Target, the putative mRNA interferase YoeB from Mucilaginibacter: MEVIYRIIFYKEAQKDIEHWQKSGNKQAIKKISDIVEALQRNPYSKSPGDPEKLKYTDGYSRRIDRKNRITYEINDMAKEVIIFSMRGHYDDK

Starting binder, a nanobody numbered sequentially along its chain: QVQLQESGGGLVQAGGSLRLSCAASGNSFDINNLGWYRQAPGKEREFVAAILPLDMKYYADSVKGRFTISRDNAKNTVYLQMNSLKPEDTAVYYCASESSGYWGQGTQVTVSS

Here is the predicted structure of the unmutated complex.
């Protein structure tokens, strides 16, 4: 039986979804899709996107491309992954 | 609050096709994260397919290549196209909101040999 985490897109990530959808950047969209699939199956997996634990928050990031990362938090009790942003480099403030 | 209404179930011969619909109302965020589950008599409910934003789609291994999930945002409806149906696909199919965990009432699919 597969363990599936629900993916929740926070308000800024929802704006980023619209950006990516309009961009037509198929390579980035595929990378995002691969990362989200990995998060659903095992948010602690070591790939794709070179996961990093953020130093000043309780979150993580994974690389989409040279300029963009996904930032997220994991709620193991609720089996949820909360995605905060999918555009730009993370801002730990 | 999300309300989910499945339709499109029925009796079909093996090898046949059906299209299930899940009409959703409620918060648009909940509508964007919908999935299909099924439960055969005497068995536990199992995951079938889900559709997420950016048209990201996920399928259980048992249905890959035969089932296709899709969405019509204008109608707030998610579809499950089921091709090459097998008797093992016989179940009550439920639409569920992935983000909130709400369920529809289910639609029966019966595949005869």
């Amino acid at each position: 039986m597969e363990v599936i985490y629900r993916i929740i897109f926070y308000k800024e990530a929802q704006k980023d979804i619209e950006h990516w959808q309009k961009s037509g950047n198929k390579q980035a969209i595929k990378k995002i899709s691969d990362i989200v699939e990995a998060l659903q199956r095992n948010p602690y997996s070591k790939s794709p996107g070179d996961p990093e634990k953020l130093k000043y928050t309780d979150g993580y990031s994974r690389r989409i491309d040279r300029k963009n990362r996904i930032t997220y938090e994991i709620n193991d009790m609720a089996k949820e992954v909360i995605i905060f942003s999918m555009r730009g480099h993370y801002d730990d403030k | 609050q999300v309300q989910l209404q499945e339709s499109g179930g029925g009796l079909v011969q093996a090898g046949g096709s059906l299209r299930l619909s899940c009409a959703a109302s409620g918060n648009s965020f909940d509508i964007n994260n919908l999935g299909w589950y099924r439960q055969a008599p005497g068995k536990e409910r199992e995951f079938v397919a889900a559709i997420l934003p950016l048209d990201m789609k996920y399928y259980a291994d048992s249905v890959k290549g035969r089932f296709t999930i899709s969405r019509d945002n204008a109608k707030n409806t998610v579809y499950l196209q089921m091709n090459s149906l097998k008797p093992e696909d016989t179940a009550v199919y439920y639409c569920a909101s992935e983000s909130s965990g709400y369920w529809g009432q289910g639609t029966q699919v019966t595949v005869s040999s």

The site on the target spans strand residues Arg6 to Phe9, nearby loops, and a helical surface running from Gln14 to Arg41. At the outset, the binder's CDR2 lies across both strand and helices, CDR1 meets target Phe9 and Gln14, and CDR3 hydrogen-bonds to target Arg6. All structures here are computer models, and every effect on binding is predicted from them rather than measured.

## Mutant 1: position 54

For p.Leu54Glu, predicted binding moves downward. In CDR2, Leu54 rests against target Ile17, Trp20 and Gln21, whereas the glutamate mutant cannot be placed reliably. A charge is probably costly in this largely hydrophobic patch. The starting binder remains the working design.

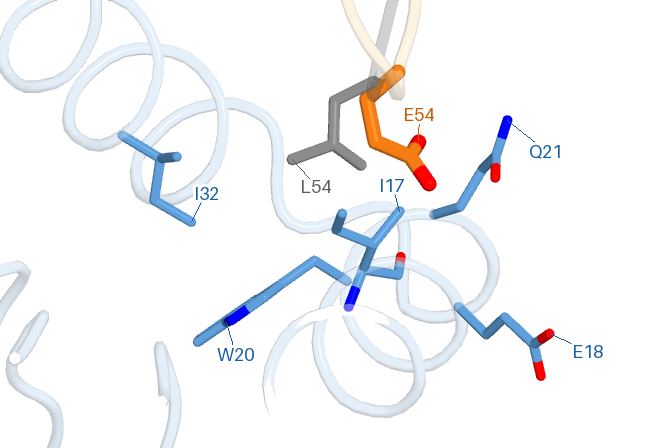
The p.Leu54Glu mutant laid onto the earlier pose near target Ile17, Trp20 and Gln21, with the old side chain gray, the new one orange and target residues blue. Each close-up shows one of several predicted models, with close polar atoms joined by dashes; the discussion ignores those that don't recur across predictions.

## Mutant 2: positions 58 and 98

With p.Tyr58Leu/p.Glu98Tyr in place, predicted binding falls. Beforehand, CDR2's Tyr58 contacts target Glu37, and CDR3's Glu98 makes a backbone hydrogen bond to target Arg6. The mutant has no dependable pose, and this pair alone cannot show which substitution is responsible. Neither is kept.

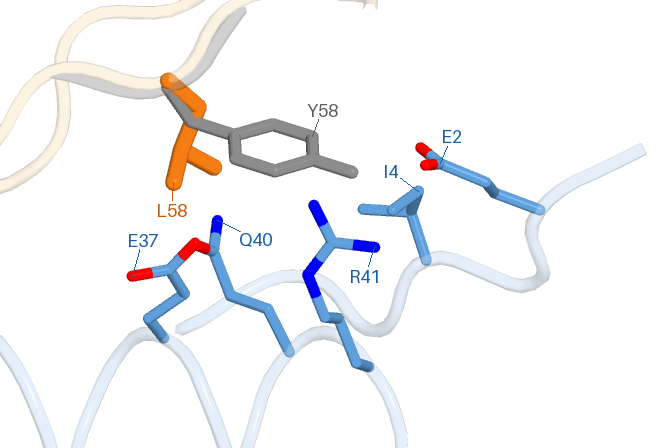
The p.Tyr58Leu substitution laid onto the earlier pose, near target Glu37, Gln40 and Arg41.

## Mutant 3: positions 33 and 56

The interface of p.Asn33Ser/p.Met56Ile is predicted to be far better than the working design's. In CDR1, residue 33 trades a glancing contact with target Ile7 for one with Phe9. In CDR2, Met56 reaches target Ile32, Ser33 and Val36, while Ile56 meets just Ser33. These contacts do not explain the gain, and neither substitution can be credited alone. Both enter the working design.

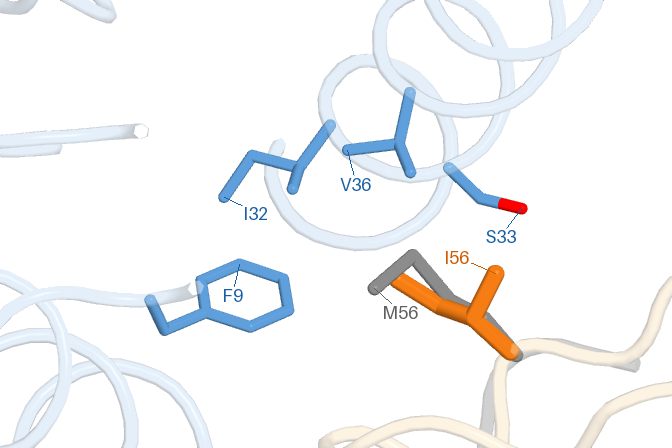
The p.Met56Ile substitution beside target Ile32, Ser33 and Val36.

## Mutant 4: position 99

In a word, the prediction for p.Ser99Asn is better. CDR3's Ser99 only grazes target Ile8. The longer asparagine rests against it and hydrogen-bonds to the backbone of target Phe9, while binder Tyr58 gains contact with target Ile7. An amide suits an exposed strand backbone, though the bond need not be the source of the gain. Asn99 is carried forward.

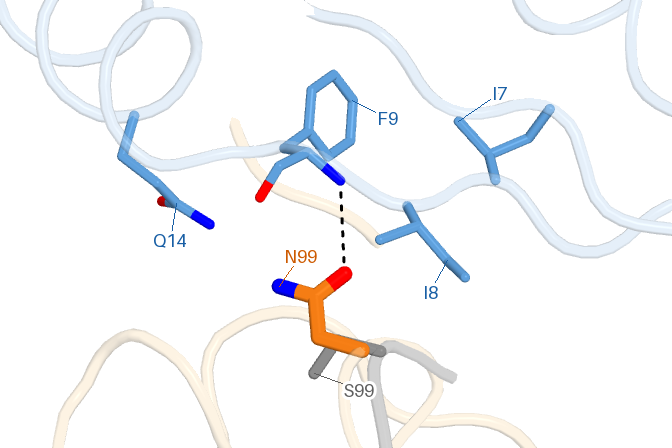
The p.Ser99Asn substitution beside target Ile8 and Phe9.

## Mutant 5: position 33

The binder is changed by p.Ser33Trp, and a large impairment of binding is predicted. Binder Ser33 just brushes target Phe9; with tryptophan, no trustworthy pose emerges. There may be too little room for an indole beside the strand. Ser33 stays.

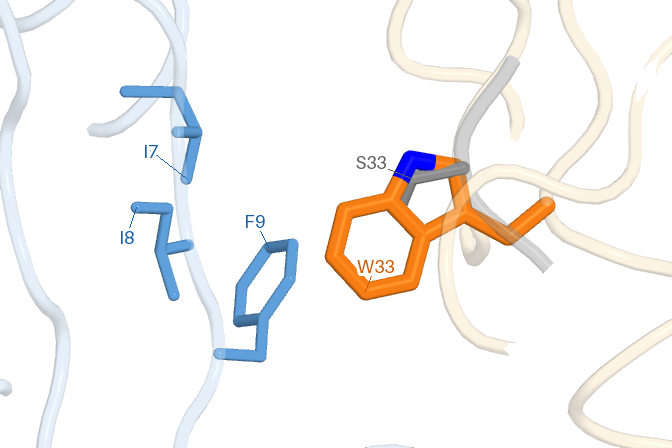
The p.Ser33Trp substitution near target Ile7, Ile8 and Phe9.

## Mutant 6: position 58

For p.Tyr58Leu alone, predicted binding moves sharply upward. Binder Tyr58 lies against target Ile7 and Gln40, and leucine lies against Glu37 and Gln40. Binder Phe47 now reaches target Gln40 and binder Lys64 forms a salt bridge with target Glu37, although binder Phe29 loses target Tyr10. The smaller side chain plausibly lets the framework settle against the helix. Leu58 joins the working design, despite having been part of the unfavorable pair in mutant 2.

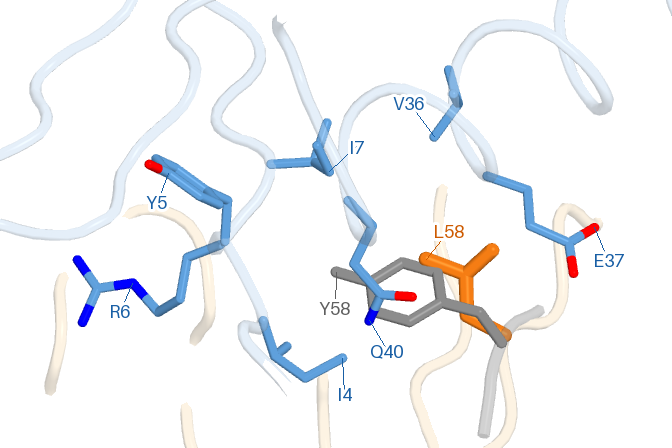
The p.Tyr58Leu substitution among target Ile7, Glu37 and Gln40.

## Mutant 7: position 99

With p.Asn99Gly in place, predicted binding stays about level. The hydrogen bond to the backbone of target Phe9 disappears, and glycine only skims target Arg6 and Ile8. That bond therefore seems dispensable here, and the contacts leave unexplained why asparagine outdoes serine. The working design keeps Asn99.

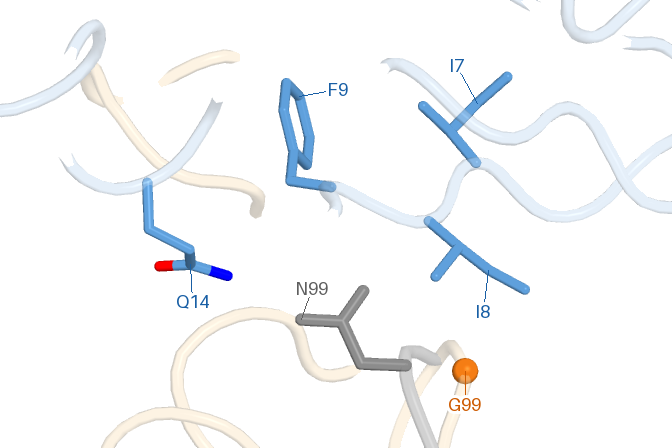
The p.Asn99Gly substitution beside target Ile8 and Phe9.

## Mutant 8: position 59

The modelled interface of p.Tyr59Asp is about as good as the working design's. This CDR2 residue hydrogen-bonds to target Arg41 through its backbone, which either amino acid can do. Elsewhere, binder Phe29 and Glu44 gain contacts with target Phe9 and Met1, respectively. The bond from binder Asn32 to target Gln14 and the Lys64 salt bridge are lost, so the changes may cancel. Tyr59 stays.

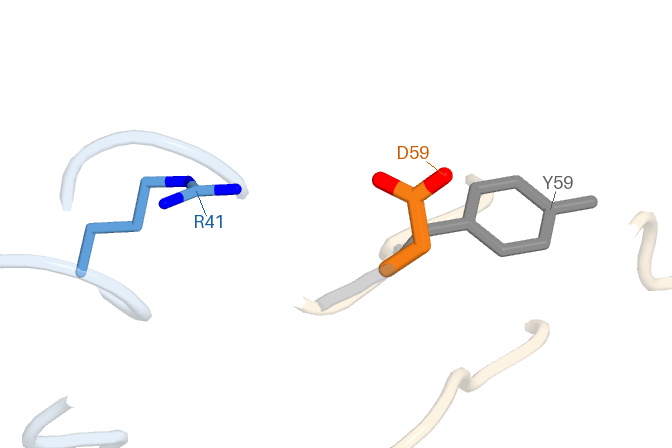
The p.Tyr59Asp substitution beside target Arg41.

## Mutant 9: positions 54 and 59

Put briefly, the prediction for p.Leu54Ile/p.Tyr59Arg is much worse. Binder Leu54 by now touches target Ile17, Trp20, Gln21, Ile29 and Ile32, and isoleucine loses Trp20 and Ile29. Binder Arg59 keeps the backbone bond to target Arg41 but puts a positive charge nearby. Poorer fit or repulsion could be responsible, and the pair is dropped.

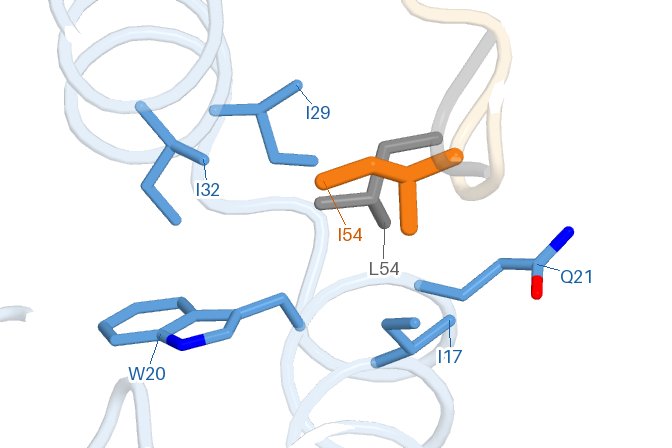
The p.Leu54Ile substitution among target Ile17, Trp20, Gln21, Ile29 and Ile32.

## Mutant 10: position 98

The binder receives p.Glu98Tyr alone, and the expected result is impaired binding. Tyrosine retains glutamate's backbone bond and side-by-side contact with target Arg6, and adds contact with target Ile7 and a hydrogen bond to Gln40. These extras perhaps fail to repay the loss of a negative charge beside the arginine. The result suggests that Tyr98 also burdened mutant 2. Glu98 is retained.

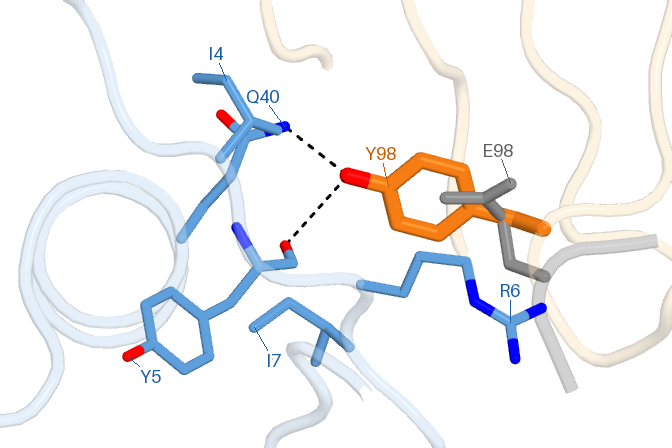
The p.Glu98Tyr substitution near target Arg6, Ile7 and Gln40.

## Mutant 11: position 58

For p.Leu58His, predicted binding moves steeply downward. Histidine keeps leucine's contacts with target Glu37 and Gln40, reaches Arg41 and hydrogen-bonds to Gln40, while binder Phe29 regains target Tyr10. The added contacts do not account for the loss. Like tyrosine, this polar ring may sit less comfortably against the helix than leucine, which stays.

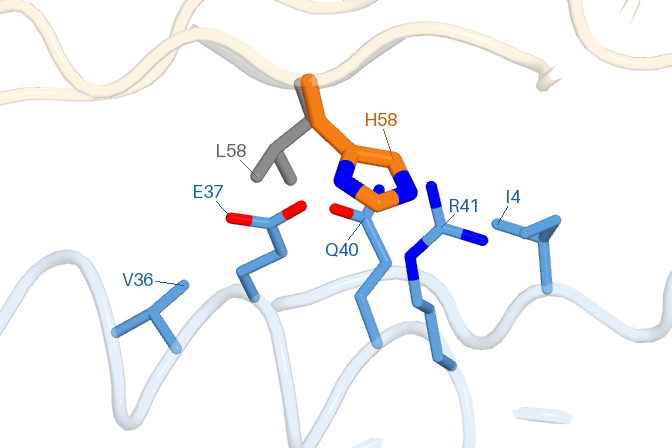
The p.Leu58His substitution beside target Glu37, Gln40 and Arg41.

## Mutant 12: position 58

With p.Leu58Ile in place, predicted binding falls a long way. Isoleucine holds on to target Gln40 but loses Glu37. It has leucine's size and hydrophobicity but branches nearer the backbone, so shape appears to matter here. The working design is unchanged.

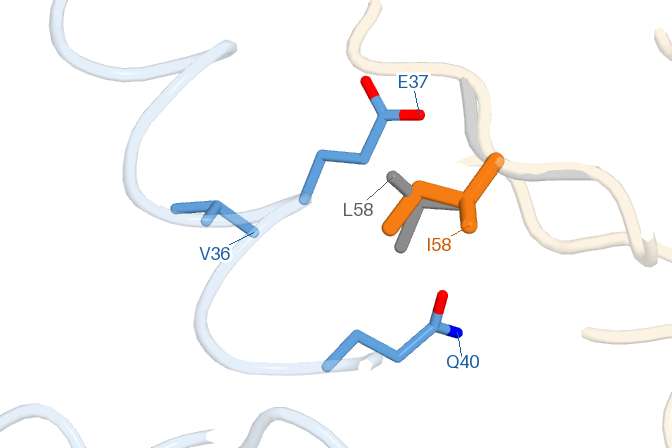
The p.Leu58Ile substitution near target Val36, Glu37 and Gln40.

## Mutant 13: positions 52 and 99

The interface of p.Leu52Ile/p.Asn99Leu is predicted to be far worse than the working design's. CDR2's Leu52 spans target Ile7 and Phe9, but isoleucine meets only Phe9. Binder Leu99 cannot make asparagine's hydrogen bond and sits loosely by target Ile8 and Gln14. Binder Phe29 and Asn32 also lose their hold on Gln14. The cost cannot be divided between the substitutions, and neither is kept.

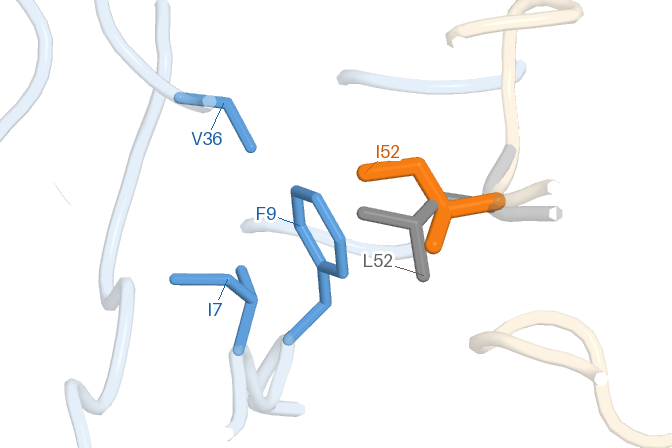
The p.Leu52Ile substitution near target Ile7, Phe9 and Val36.

## Mutant 14: position 54

In short, the prediction for p.Leu54Tyr is much worse. Leucine nestles in the pocket around target Ile17, Trp20 and Ile32, whereas the tyrosine mutant has no reliable placement. A rigid ring tipped with a hydroxyl is probably too bulky and polar there. Leu54 remains.

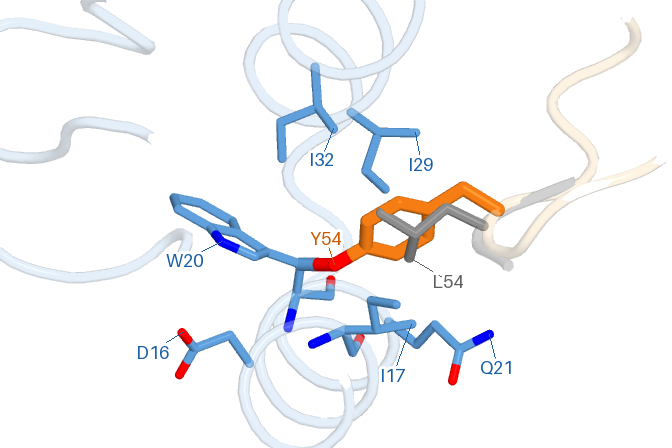
The p.Leu54Tyr substitution near target Ile17, Trp20, Ile29 and Ile32.

## Mutant 15: positions 98 and 101

The binder is changed by p.Glu98Arg/p.Gly101Ser, and severe impairment is predicted. In the working design, CDR3's Glu98 lies against target Arg6 and Gly101 grazes it. The mutant's pose is uncertain. Arginine could repel Arg6, or losing glycine could restrict the loop. Both substitutions are set aside.

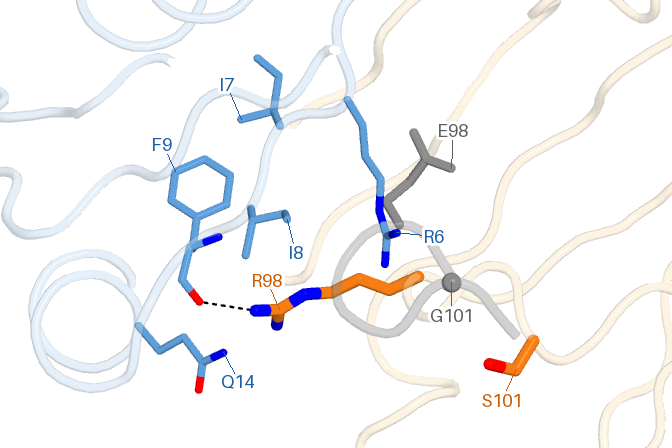
The p.Glu98Arg/p.Gly101Ser substitutions near target Arg6, Ile7 and Ile8.

## Mutant 16: positions 56 and 98

For p.Ile56Met/p.Glu98Arg, predicted binding moves strongly downward. Beforehand, binder Ile56 contacts target Ser33 and Val36, and Glu98 contacts target Arg6; afterward, no convincing pose is found. Arg98 is shared with mutant 15, which makes charge repulsion a reasonable suspect, but restoring methionine may also contribute. Neither substitution is kept.

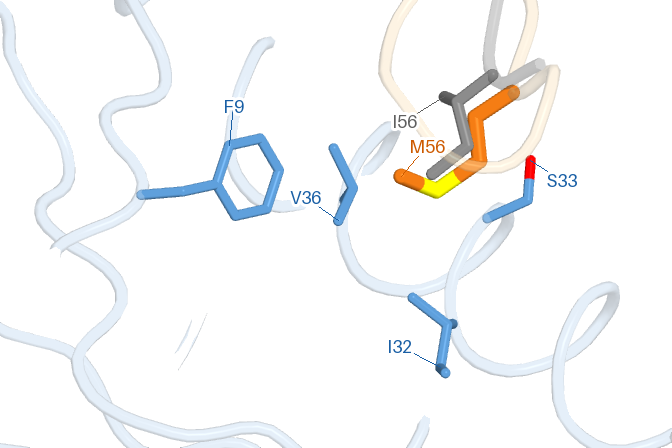
The p.Ile56Met substitution near target Ile32, Ser33 and Val36.

## Mutant 17: position 54

With p.Leu54Phe in place, predicted binding falls sharply. Phenylalanine keeps all of leucine's partners and also reaches target Met86, but binder Lys64 loses its salt bridge with target Glu37. The larger ring may shift the binder, suggesting that hydrophobicity alone does not satisfy this pocket. Leu54 stays.

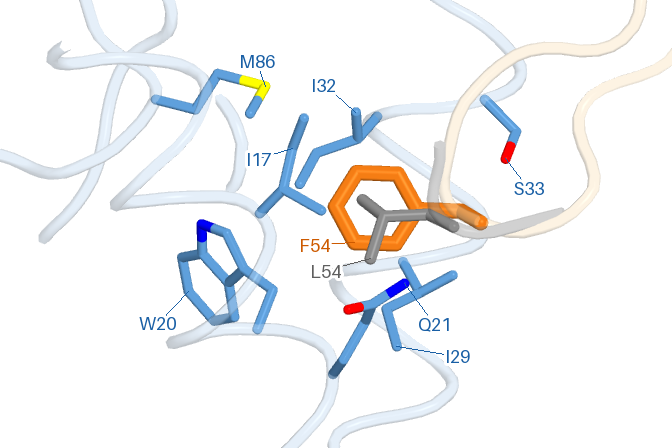
The p.Leu54Phe substitution among target Ile17, Trp20, Ile29, Ile32 and Met86.

## Mutant 18: position 52

The modelled interface of p.Leu52Thr is much worse than the working design's. Threonine still meets target Phe9 but loses Ile7, as isoleucine does in mutant 13. Shorter and more polar than leucine, it probably covers this hydrophobic strand surface poorly. It is not adopted.

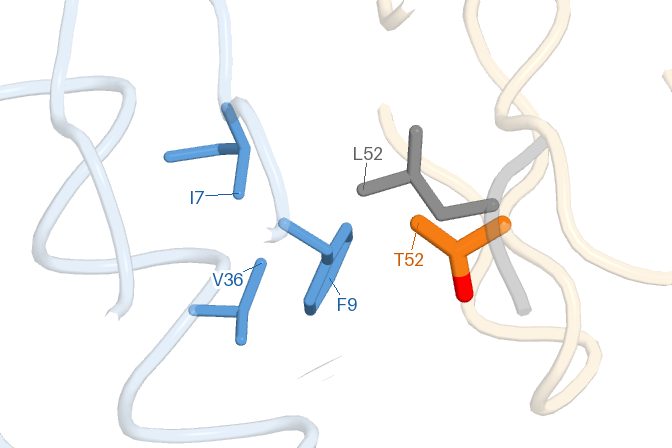
The p.Leu52Thr substitution near target Ile7, Phe9 and Val36.

## Mutant 19: position 52

Summed up, the prediction for p.Leu52Gln is far worse. Glutamine also keeps target Phe9 and loses Ile7. It has ample length, so leucine's forked, nonpolar tip seems to be what bridges the two. Leu52 stays.

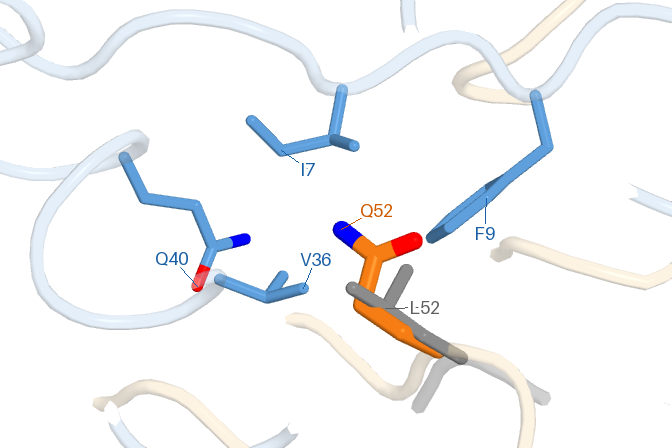
The p.Leu52Gln substitution near target Ile7, Phe9, Val36 and Gln40.

## The resulting design and its site

The best design overall is mutant 6, which carries p.Asn33Ser/p.Met56Ile/p.Tyr58Leu/p.Ser99Asn. It has a confidently modelled interface and is predicted to bind far better than the starting nanobody.

Final binder: QVQLQESGGGLVQAGGSLRLSCAASGNSFDINSLGWYRQAPGKEREFVAAILPLDIKLYADSVKGRFTISRDNAKNTVYLQMNSLKPEDTAVYYCASENSGYWGQGTQVTVSS

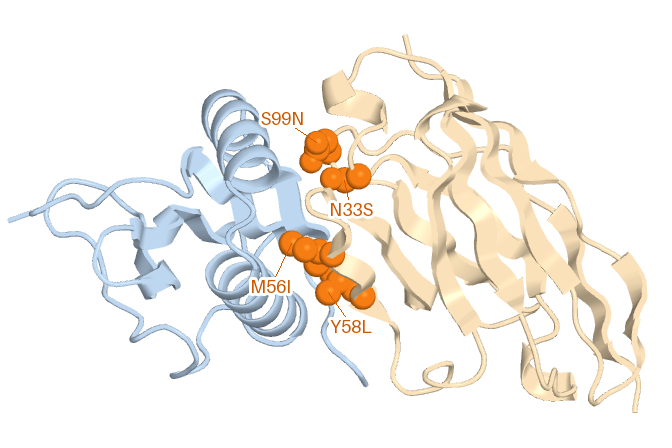
The whole final complex, with the target pale blue, the binder pale orange and the side chains that differ from the start as orange spheres.

The predictions favor an interface carried by three CDR2 leucines. Binder Leu52 bridges target Ile7 and Phe9, Leu54 fills the pocket lined by target Ile17, Trp20, Gln21, Ile29 and Ile32, and Leu58 lies against target Glu37 and Gln40. Binder Pro53 and Ile56 extend this nonpolar surface, although Ile56 is supported only in combination with Ser33.

Around that core, the models favor a small residue at binder position 33 and glutamate at 98, beside target Arg6. Position 99 accepts asparagine or glycine, and 59, which bonds through its backbone, accepts tyrosine or aspartate. Framework Phe47 adds contact with target Ile4 and Gln40, while binder Asp61 and Lys64 form salt bridges with target Arg41 and Glu37, respectively.

The predictions argue against rings at 54 and 58, polar replacements for any of the three leucines, tryptophan at 33, tyrosine at 98 and probably arginine there too. Even isoleucine fares poorly at 58, and at 52 and 54 when paired with other substitutions. On this target, side-chain shape appears to count for more than additional contacts.